User: The target is an antibiotic biosynthesis monooxygenase from Hyphomonadaceae: MFTVIYRWKLKTGQEEAFRGRWAEATRMIRSRCGSYGSSLFYEADNIWCAIACWPSSEARDDCTREDPVPEKVWEKMRACVEERLPARELTLDTYLWSGEIRENPEASR

The starting binder is a nanobody: QVQLQESGGGLVQPGGSLRLSCAASGTTVSLVIMGWYRQAPGKERELVASISTRGRLYYAESVEGRFTISRDNVKNTLYLQMNSLKPEDTAMYYCRDLDWYSWGQGTQVTVSS

Backbone model:
């Protein structure tokens, strides 16, 4: 499993708009590129992180190259960002999770 | 903000060579996936070559064996070496940060007999 941690400092007041554009892009990537999905986290000081998981680094690279998301979605997402922080790439070494993680917590409620 | 500035285009005869450069700021070329695109008149932009953070290369079939993508991490610069140029390589060439999905301004390459 290949994992990318993305980090952004957002402009004050742009958090909801960013969340919406990020989610739109993430759903398209998941449906079109076969990613395992992503979660968005709040870190501190209006810094937000996304943790995206992939079958392999090749799968992530191929998806990024093909870019399934319309440019306008990326443009609106970027407009919310004050500063992009360096991403981190991780390769799974050891898996010690206690149980199953639900794959779709947003399923019909 | 990410800024990408392409240079090195020009007029060249078939069989000639050019090296395109893309100076980057606001991004680190070794920490993102970088690529070169081109757009010929009346055509859509197409990916020509890319280099991943781990150095994995991609080339479009039409340029494989003739073009070489590389980067210089000290200068924070992306390159495209274009050899054995053909008239069908005539296009505006764009540098792109594929992780931030931003474009450069473009540099014109014209290959004419």
């Amino acid at each position: 499993m290949f994992t990318v941690i993305y980090r952004w400092k957002l402009k004050t007041g742009q958090e909801e708009a960013f969340r919406g554009r990020w989610a739109e892009a993430t759903r398209m990537i998941r449906s079109r590129c076969g990613s395992y999905g992503s979660s968005l986290f709040y870190e501190a000081d209006n810094i937000w992180c996304a943790i995206a998981c992939w079958p392999s680094s090749e799968a992530r690279d191929d998806c990024t190259r093909e870019d399934p998301v319309p440019e306008k979605v990326w443009e609106k997402m970027r407009a919310c960002v004050e500063e992009r922080l360096p991403a981190r790439e991780l390769t799974l070494d050891t898996y010690l999770w206690s149980g199953e993680i639900r794959e779709n917590p947003e399923a019909s409620r | 903000q990410v800024q990408l500035q392409e240079s090195g285009g020009g007029l060249v005869q078939p069989g000639g060579s050019l090296r395109l450069s893309c100076a980057a700021s606001g991004t680190t070329v070794s920490l993102v996936i970088m690529g070169w695109y081109r757009q010929a008149p009346g055509k859509e932009r197409e990916l020509v070559a890319s280099i991943s953070t781990r150095g994995r290369l991609y080339y479009a079939e039409s340029v494989e064996g003739r073009f070489t993508i590389s980067r210089d991490n000290v200068k924070n610069t992306l390159y495209l070496q274009m050899n054995s140029l053909k008239p069908e390589d005539t296009a505006m060439y764009y540098c792109r940060d594929l992780d931030w999905y931003s474009w450069g301004q473009g540099t014109q390459v014209t290959v004419s007999s």

Where does it sit?

Expert: All structures and binding outcomes here are computed predictions, with nothing measured experimentally. Numbering is sequential along each chain, without an antibody scheme.

The nanobody covers a charged helix around target Asp61, Thr64 and Arg65. CDR2 also reaches target Phe2 and Glu89, CDR3 extends to target Asp67, Trp74 and Arg78, and both CDR1 and CDR3 meet target Arg84. Each mutant is compared with the reference, the best design so far.

User: What does Tyr101Arg do in CDR3?

Expert: It is predicted to be beneficial and becomes the reference. Like tyrosine, arginine lies against target Asp67 and Trp74, but it adds a salt bridge to Asp67 and exchanges a backbone hydrogen bond with target Arg78 for one to the backbone of target Thr64. Matching the charge while keeping the packing probably explains the gain.

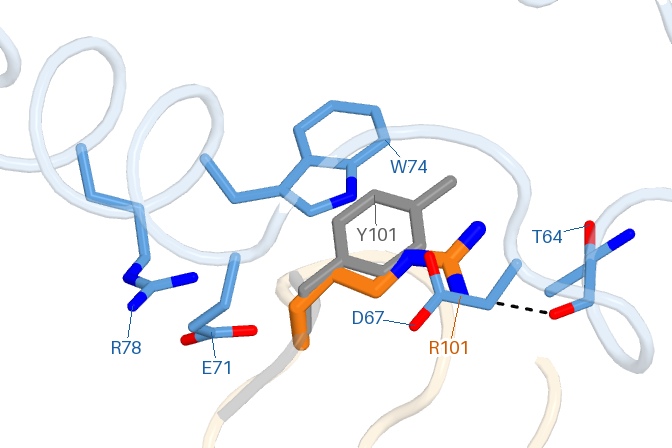
Tyr101Arg near target Asp67 and Trp74, with the old side chain gray, the new one orange and target residues blue. These views use one predicted model apiece and draw its polar contacts as dashes; the text goes by what most predictions agree on, which may be fewer bonds.

User: And Val32Thr + Ser52Met?

Expert: This mutant comes out behind in the prediction. In CDR1, Thr32 gains a hydrogen bond to target Arg84. In CDR2, Met52 settles against target Asp61, which serine only grazes, but binder Ile33 loses that same contact.

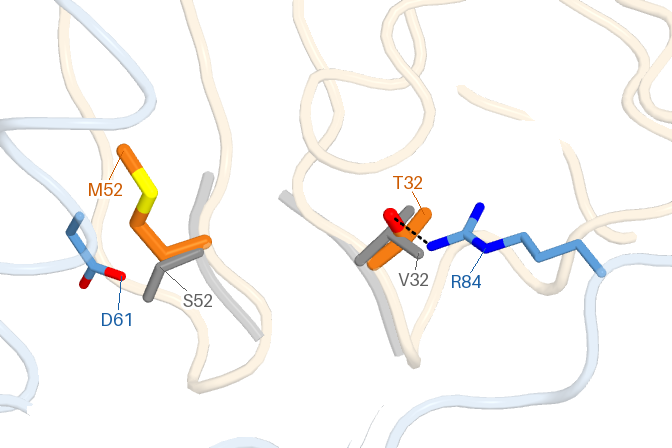
Val32Thr + Ser52Met with target Asp61 and Arg84.

User: What about Ser52Met alone?

Expert: It is predicted to be harmful. Met52 again replaces binder Ile33 against target Asp61, and binder Arg101 loses its packing with target Asp67. Methionine and isoleucine may be competing for space.

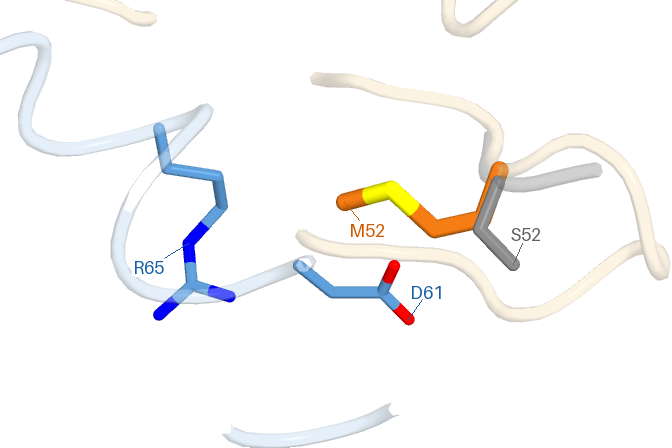
Ser52Met beside target Asp61 and Arg65.

User: How does Ser102Glu fare?

Expert: The prediction is neutral, so the reference stays. This CDR3 position goes from no lasting contact to a salt bridge with target Arg78, which perhaps only repays the cost of taking the charges out of water.

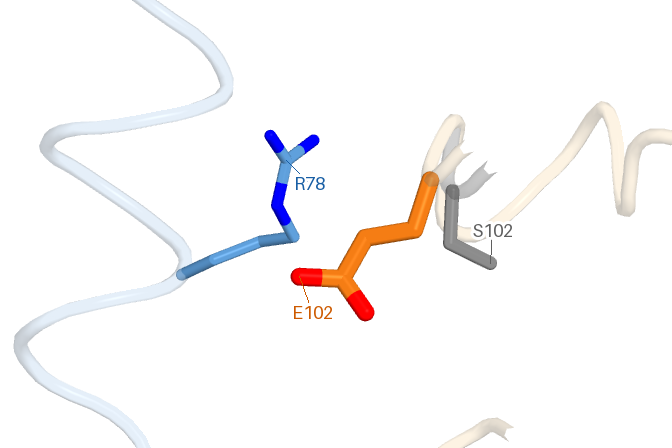
Ser102Glu beside target Arg78.

User: What about Leu31Gly + Ile33Pro + Tyr58Asn + Arg101Tyr?

Expert: This mutant is less likely to bind, by the model. Tyr101 gives up the salt bridge to target Asp67, and Pro33 only skims the helix where isoleucine rests on target Arg60, Asp61 and Thr64. Gly31 loses a faint touch on target Pro86, while Asn58 still meets target Arg65. The reversal at 101 probably contributes, given its earlier effect.

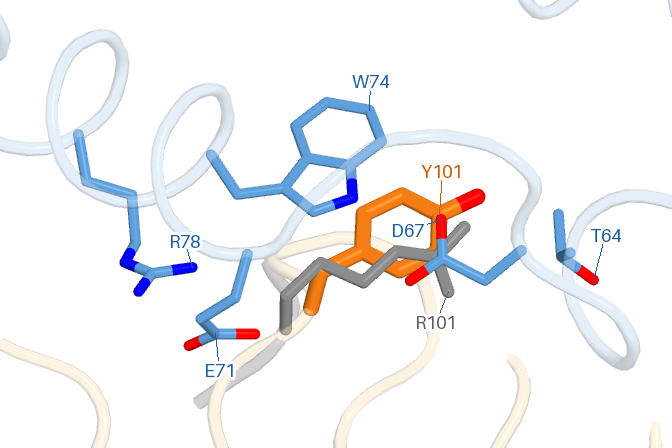
Arg101Tyr with target Asp67, Trp74 and Arg78.

User: And Ile33Leu + Arg56Asp + Tyr58Phe + Leu98Ile?

Expert: Together they are predicted to be deleterious. Arg56 in CDR2 forms salt bridges with target Asp61 and Asp62, whereas aspartate puts a negative charge beside Asp61. Leu33 loses target Arg60, while Phe58 and Ile98 keep their partners. Repulsion is a plausible cause, though it is not isolated.

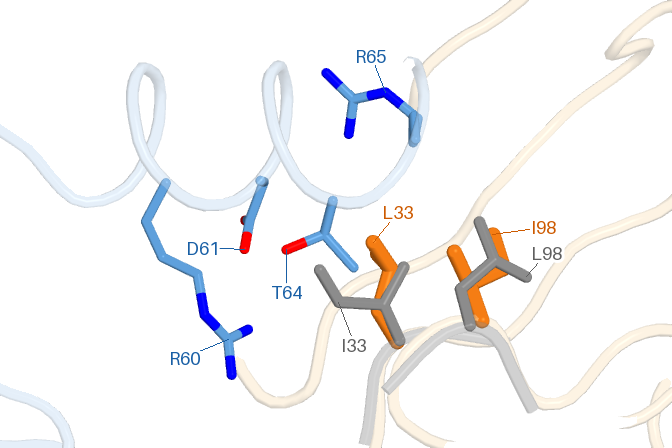
Ile33Leu + Leu98Ile with target Arg60, Asp61 and Thr64.

User: What happens with Ile33Pro + Ser52Met?

Expert: The pair comes out ahead in the prediction and joins the reference. Pro33 keeps only target Thr64 of isoleucine's partners, while Met52 covers both target Asp61 and Thr64. Binder Asp99 gains a salt bridge to target Arg60, although binder Arg96 loses one to target Glu71. Since methionine is unfavorable alongside Ile33, the compact proline may be making room for it.

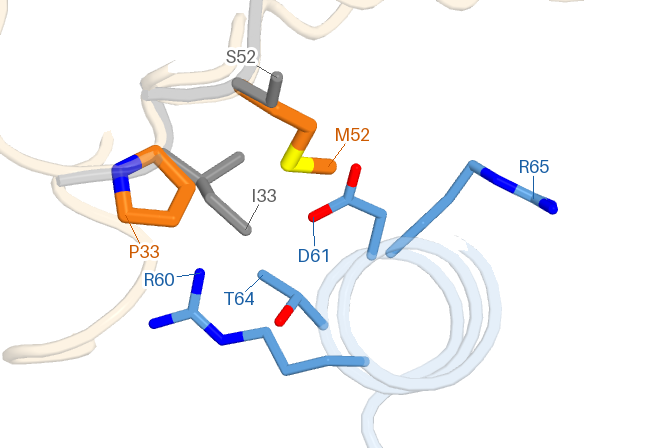
Ile33Pro + Ser52Met with target Arg60, Asp61 and Thr64.

User: What does Val32Thr do by itself here?

Expert: It is predicted to be harmless, but no improvement, and is not kept. Valine only brushes target Arg84, and threonine's hydroxyl makes a hydrogen bond to it. That bond apparently adds little.

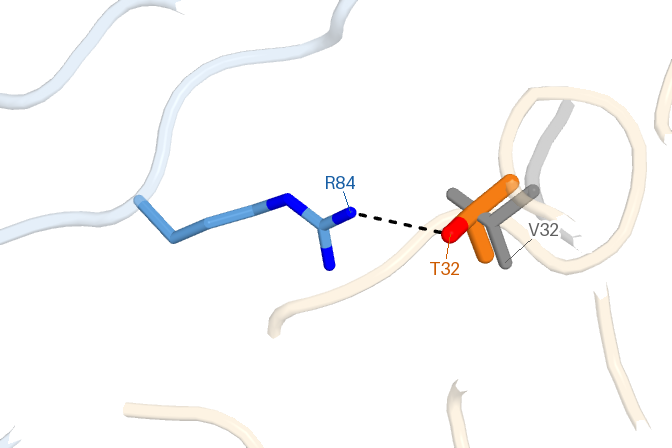
Val32Thr beside target Arg84.

User: And Thr28Asp + Val32Thr + Tyr58Asp + Ser102Glu?

Expert: The combination is predicted to be helpful, and all four carry forward. Asp58 in CDR2 keeps tyrosine's contact with target Arg65 and adds a salt bridge. Thr32 bonds to target Arg84, Glu102 rests against target Arg78, and position 28 still has no stable partner. Asp58 is a tempting explanation, since the mutations at 32 and 102 are each neutral alone, but the credit belongs to the group.

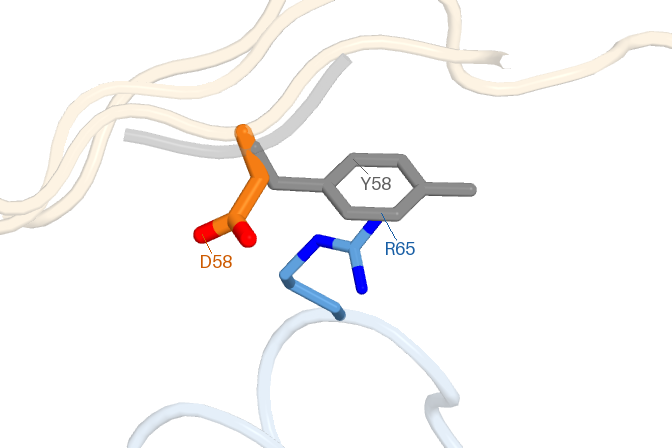
Tyr58Asp beside target Arg65.

User: How about Thr32Trp?

Expert: This mutant is more likely to bind, by the model, and becomes the reference. The hydrogen bond to target Arg84 gives way to a broad ring lying across target Arg84, Pro86 and Ala87. Binder Asp99 also switches its salt bridge from target Arg60 to Arg84. Covering this patch seems to be worth more than one polar bond.

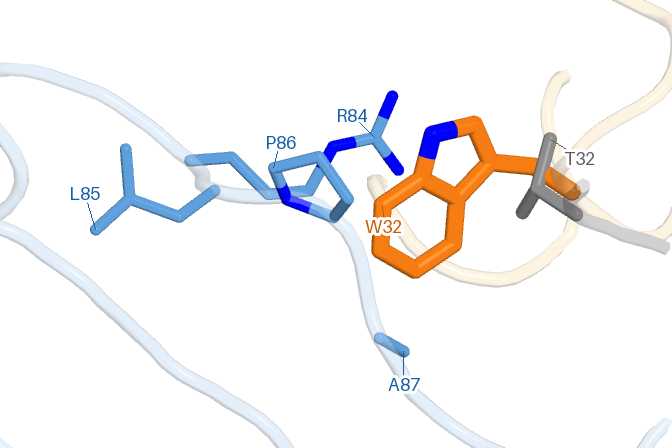
Thr32Trp with target Arg84, Pro86 and Ala87.

User: What about Met52Ser + Asp58Tyr + Arg101Lys + Glu102Ser?

Expert: It falls far behind in the prediction. Ser52 gives up methionine's packing across target Asp61, Thr64 and Arg65, and Ser102 hardly reaches target Arg78. Tyr58 still meets target Arg65. Lys101 retains the salt bridge to target Asp67 but loses the bond to the backbone of target Thr64. Thinner coverage of the helix may be responsible.

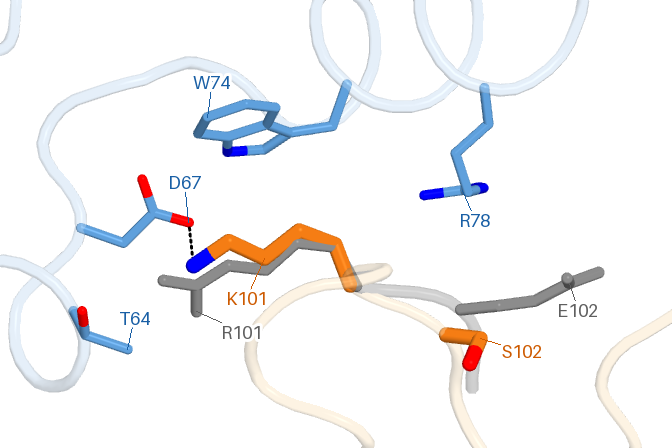
Arg101Lys + Glu102Ser with target Thr64, Asp67 and Arg78.

User: And Thr27Ser + Asp58Gly + Leu98Phe + Asp99Tyr?

Expert: These are predicted to be very harmful together. Tyr99 reaches target Tyr6, Ala87 and Glu89 but sacrifices the salt bridge to target Arg84, which also loses its bond from binder position 27. Gly58 scarcely meets target Arg65. Phe98 stays on target Thr64, while binder Pro33 leaves it and binder Trp32 slips off target Pro86 and Ala87. The new rings may displace their neighbors.

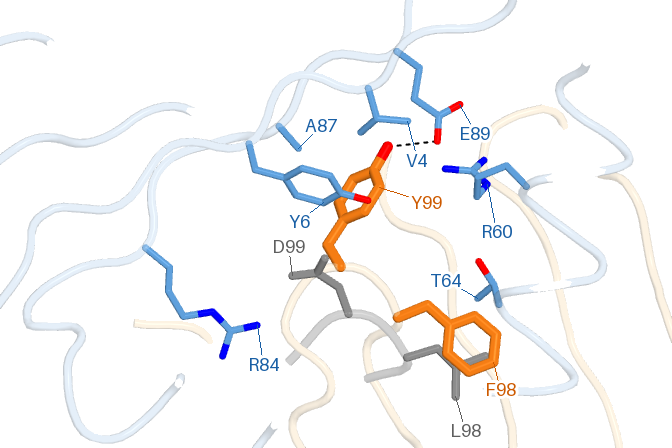
Leu98Phe + Asp99Tyr with target Tyr6, Thr64, Arg84 and Glu89.

User: What does Pro33Tyr + Thr53Asp do?

Expert: By the model, it makes binding much less likely. Tyr33 trades packing against target Thr64 for hydrogen bonds to target Arg60, Asp61 and Glu89. In CDR2, Asp53 gains target Phe2 and Ser57, but replaces a hydrogen bond to target Glu89 with a nearby like charge. Repulsion or crowding could outweigh the new bonds.

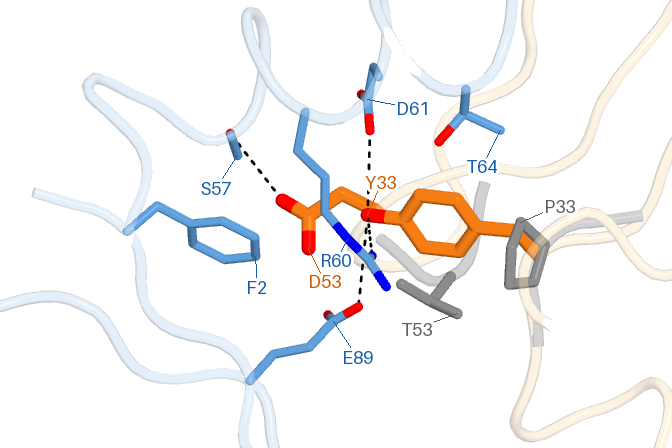
Pro33Tyr + Thr53Asp with target Ser57, Arg60, Asp61 and Glu89.

User: And Asp99Leu?

Expert: It is predicted to be strongly deleterious. The CDR3 salt bridge to target Arg84 disappears, and leucine only grazes target Tyr6, Thr64 and Arg84. It seems to find no snug hydrophobic fit in compensation.

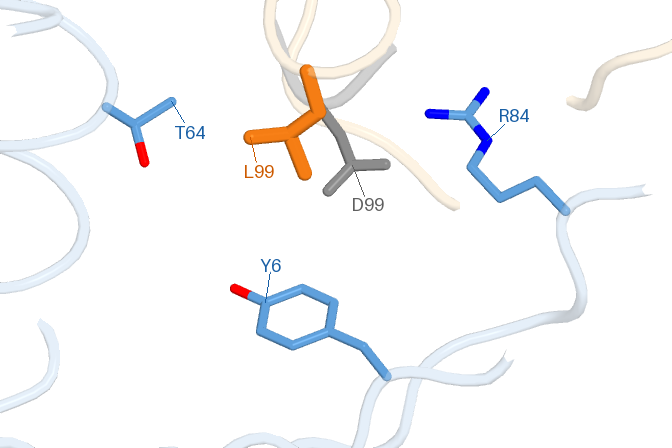
Asp99Leu with target Tyr6, Thr64 and Arg84.

User: How does Leu98Val compare?

Expert: It comes out far behind in the prediction. Valine still touches target Thr64, but binder Arg101 loses its bond to that residue's backbone. Binder Met52 and Glu102 also part from target Arg65 and Arg78, respectively. The shorter, beta-branched side chain may alter how CDR3 sits.

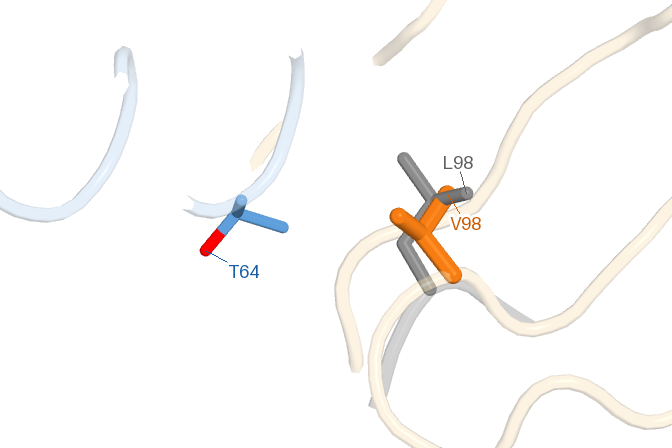
Leu98Val beside target Thr64.

User: What about Trp32Phe + Ser50Asp + Arg96His + Asp97Ile?

Expert: The set is predicted to be highly deleterious. Asp50 gains a salt bridge to target Arg65, but His96 and Ile97 lose those to target Glu71 and Arg84. The smaller Phe32 keeps target Arg84 without covering Pro86 or Ala87. Any of these changes could contribute.

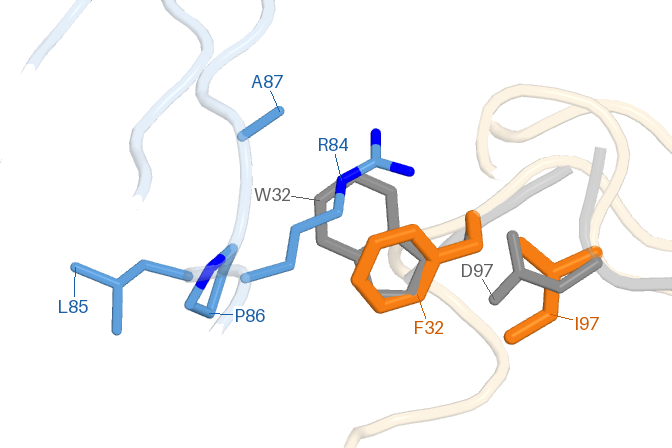
Trp32Phe + Asp97Ile with target Arg84, Pro86 and Ala87.

User: And Thr27Ser alone?

Expert: It is predicted to be neutral, leaving the reference unchanged. Both side chains offer a hydroxyl from CDR1 to target Arg84, so threonine's methyl group appears dispensable.

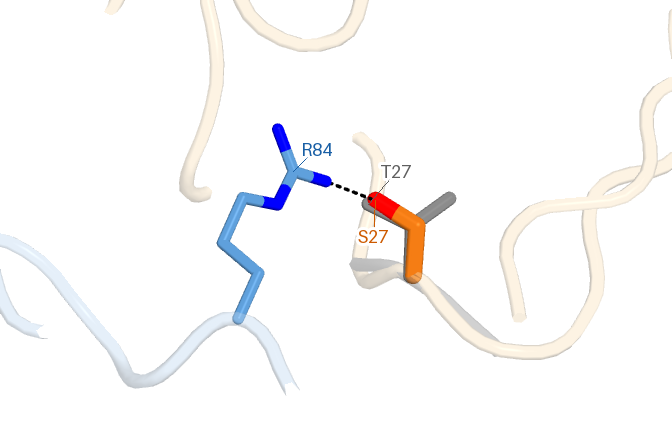
Thr27Ser beside target Arg84.

User: What does Ser50Lys do?

Expert: This mutant is far less likely to bind, by the model. Serine in CDR2 lightly touches target Arg65, whereas lysine reaches the backbone of target Asp61. Binder Pro33 and Met52 both lose target Thr64, and Met52 also loses target Arg65. The long, positive side chain may disrupt their fit.

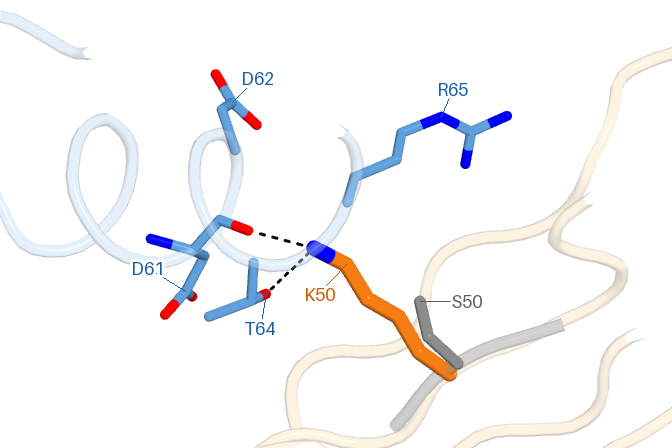
Ser50Lys with target Asp61, Thr64 and Arg65.

User: And Asp97Asn?

Expert: It is predicted to be very harmful. Asparagine is similar in size but uncharged, and the salt bridge to target Arg84 vanishes. Binder Thr27 loses that arginine too, while binder Trp32 and Pro33 lose target Ala87 and Thr64, respectively. This suggests that the CDR3 charge also helps position CDR1.

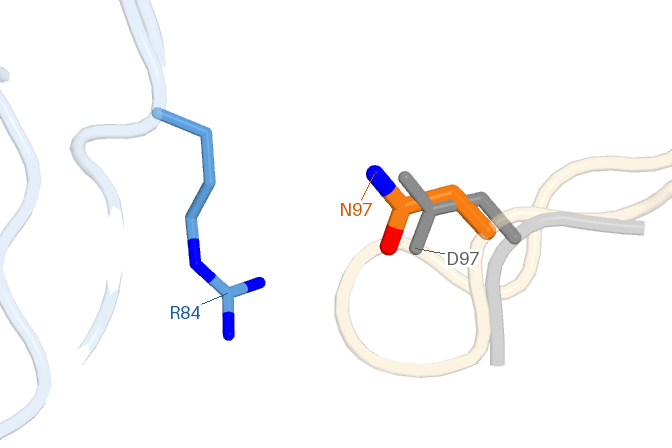
Asp97Asn beside target Arg84.

User: Which design is best overall?

Expert: It is the one carrying Thr28Asp + Val32Trp + Ile33Pro + Ser52Met + Tyr58Asp + Tyr101Arg + Ser102Glu. It comes out far ahead of the start in the prediction, with a confidently modelled interface.

Its sequence is: QVQLQESGGGLVQPGGSLRLSCAASGTDVSLWPMGWYRQAPGKERELVASIMTRGRLDYAESVEGRFTISRDNVKNTLYLQMNSLKPEDTAMYYCRDLDWREWGQGTQVTVSS

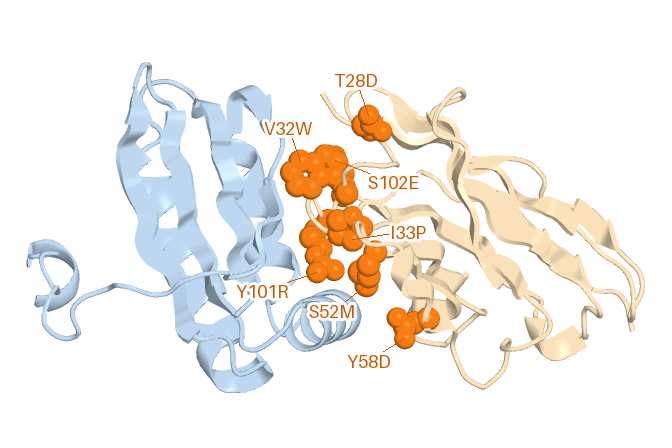
The final complex, with the target pale blue, the binder pale orange and side chains that differ from the start as orange spheres.

User: What does this target want from a binder?

Expert: Around target Arg84, the predictions favor aspartates at binder positions 97 and 99, and tryptophan at 32 extending over target Pro86 and Ala87. Either threonine or serine serves at binder position 27.

On the helix around target Thr64, they favor binder Leu98 and compact Pro33 paired with flexible Met52. Binder arginines complement the acidic surface: Arg101 meets target Asp67, while Arg56 and Arg96 meet target Asp62 and Glu71, though these two are only changed in combinations. Binder Asp58 and Glu102 face target Arg65 and Arg78, with a predicted benefit only as part of a group.

The predictions argue against removing the charge at binder position 97 or 99, shortening Leu98 to valine, placing lysine at 50, or combining Met52 with Ile33. Less directly, they disfavor acids at 53 and 56, next to the target's own acids. A new hydrogen bond or salt bridge is not enough by itself, especially when the surrounding packing is lost.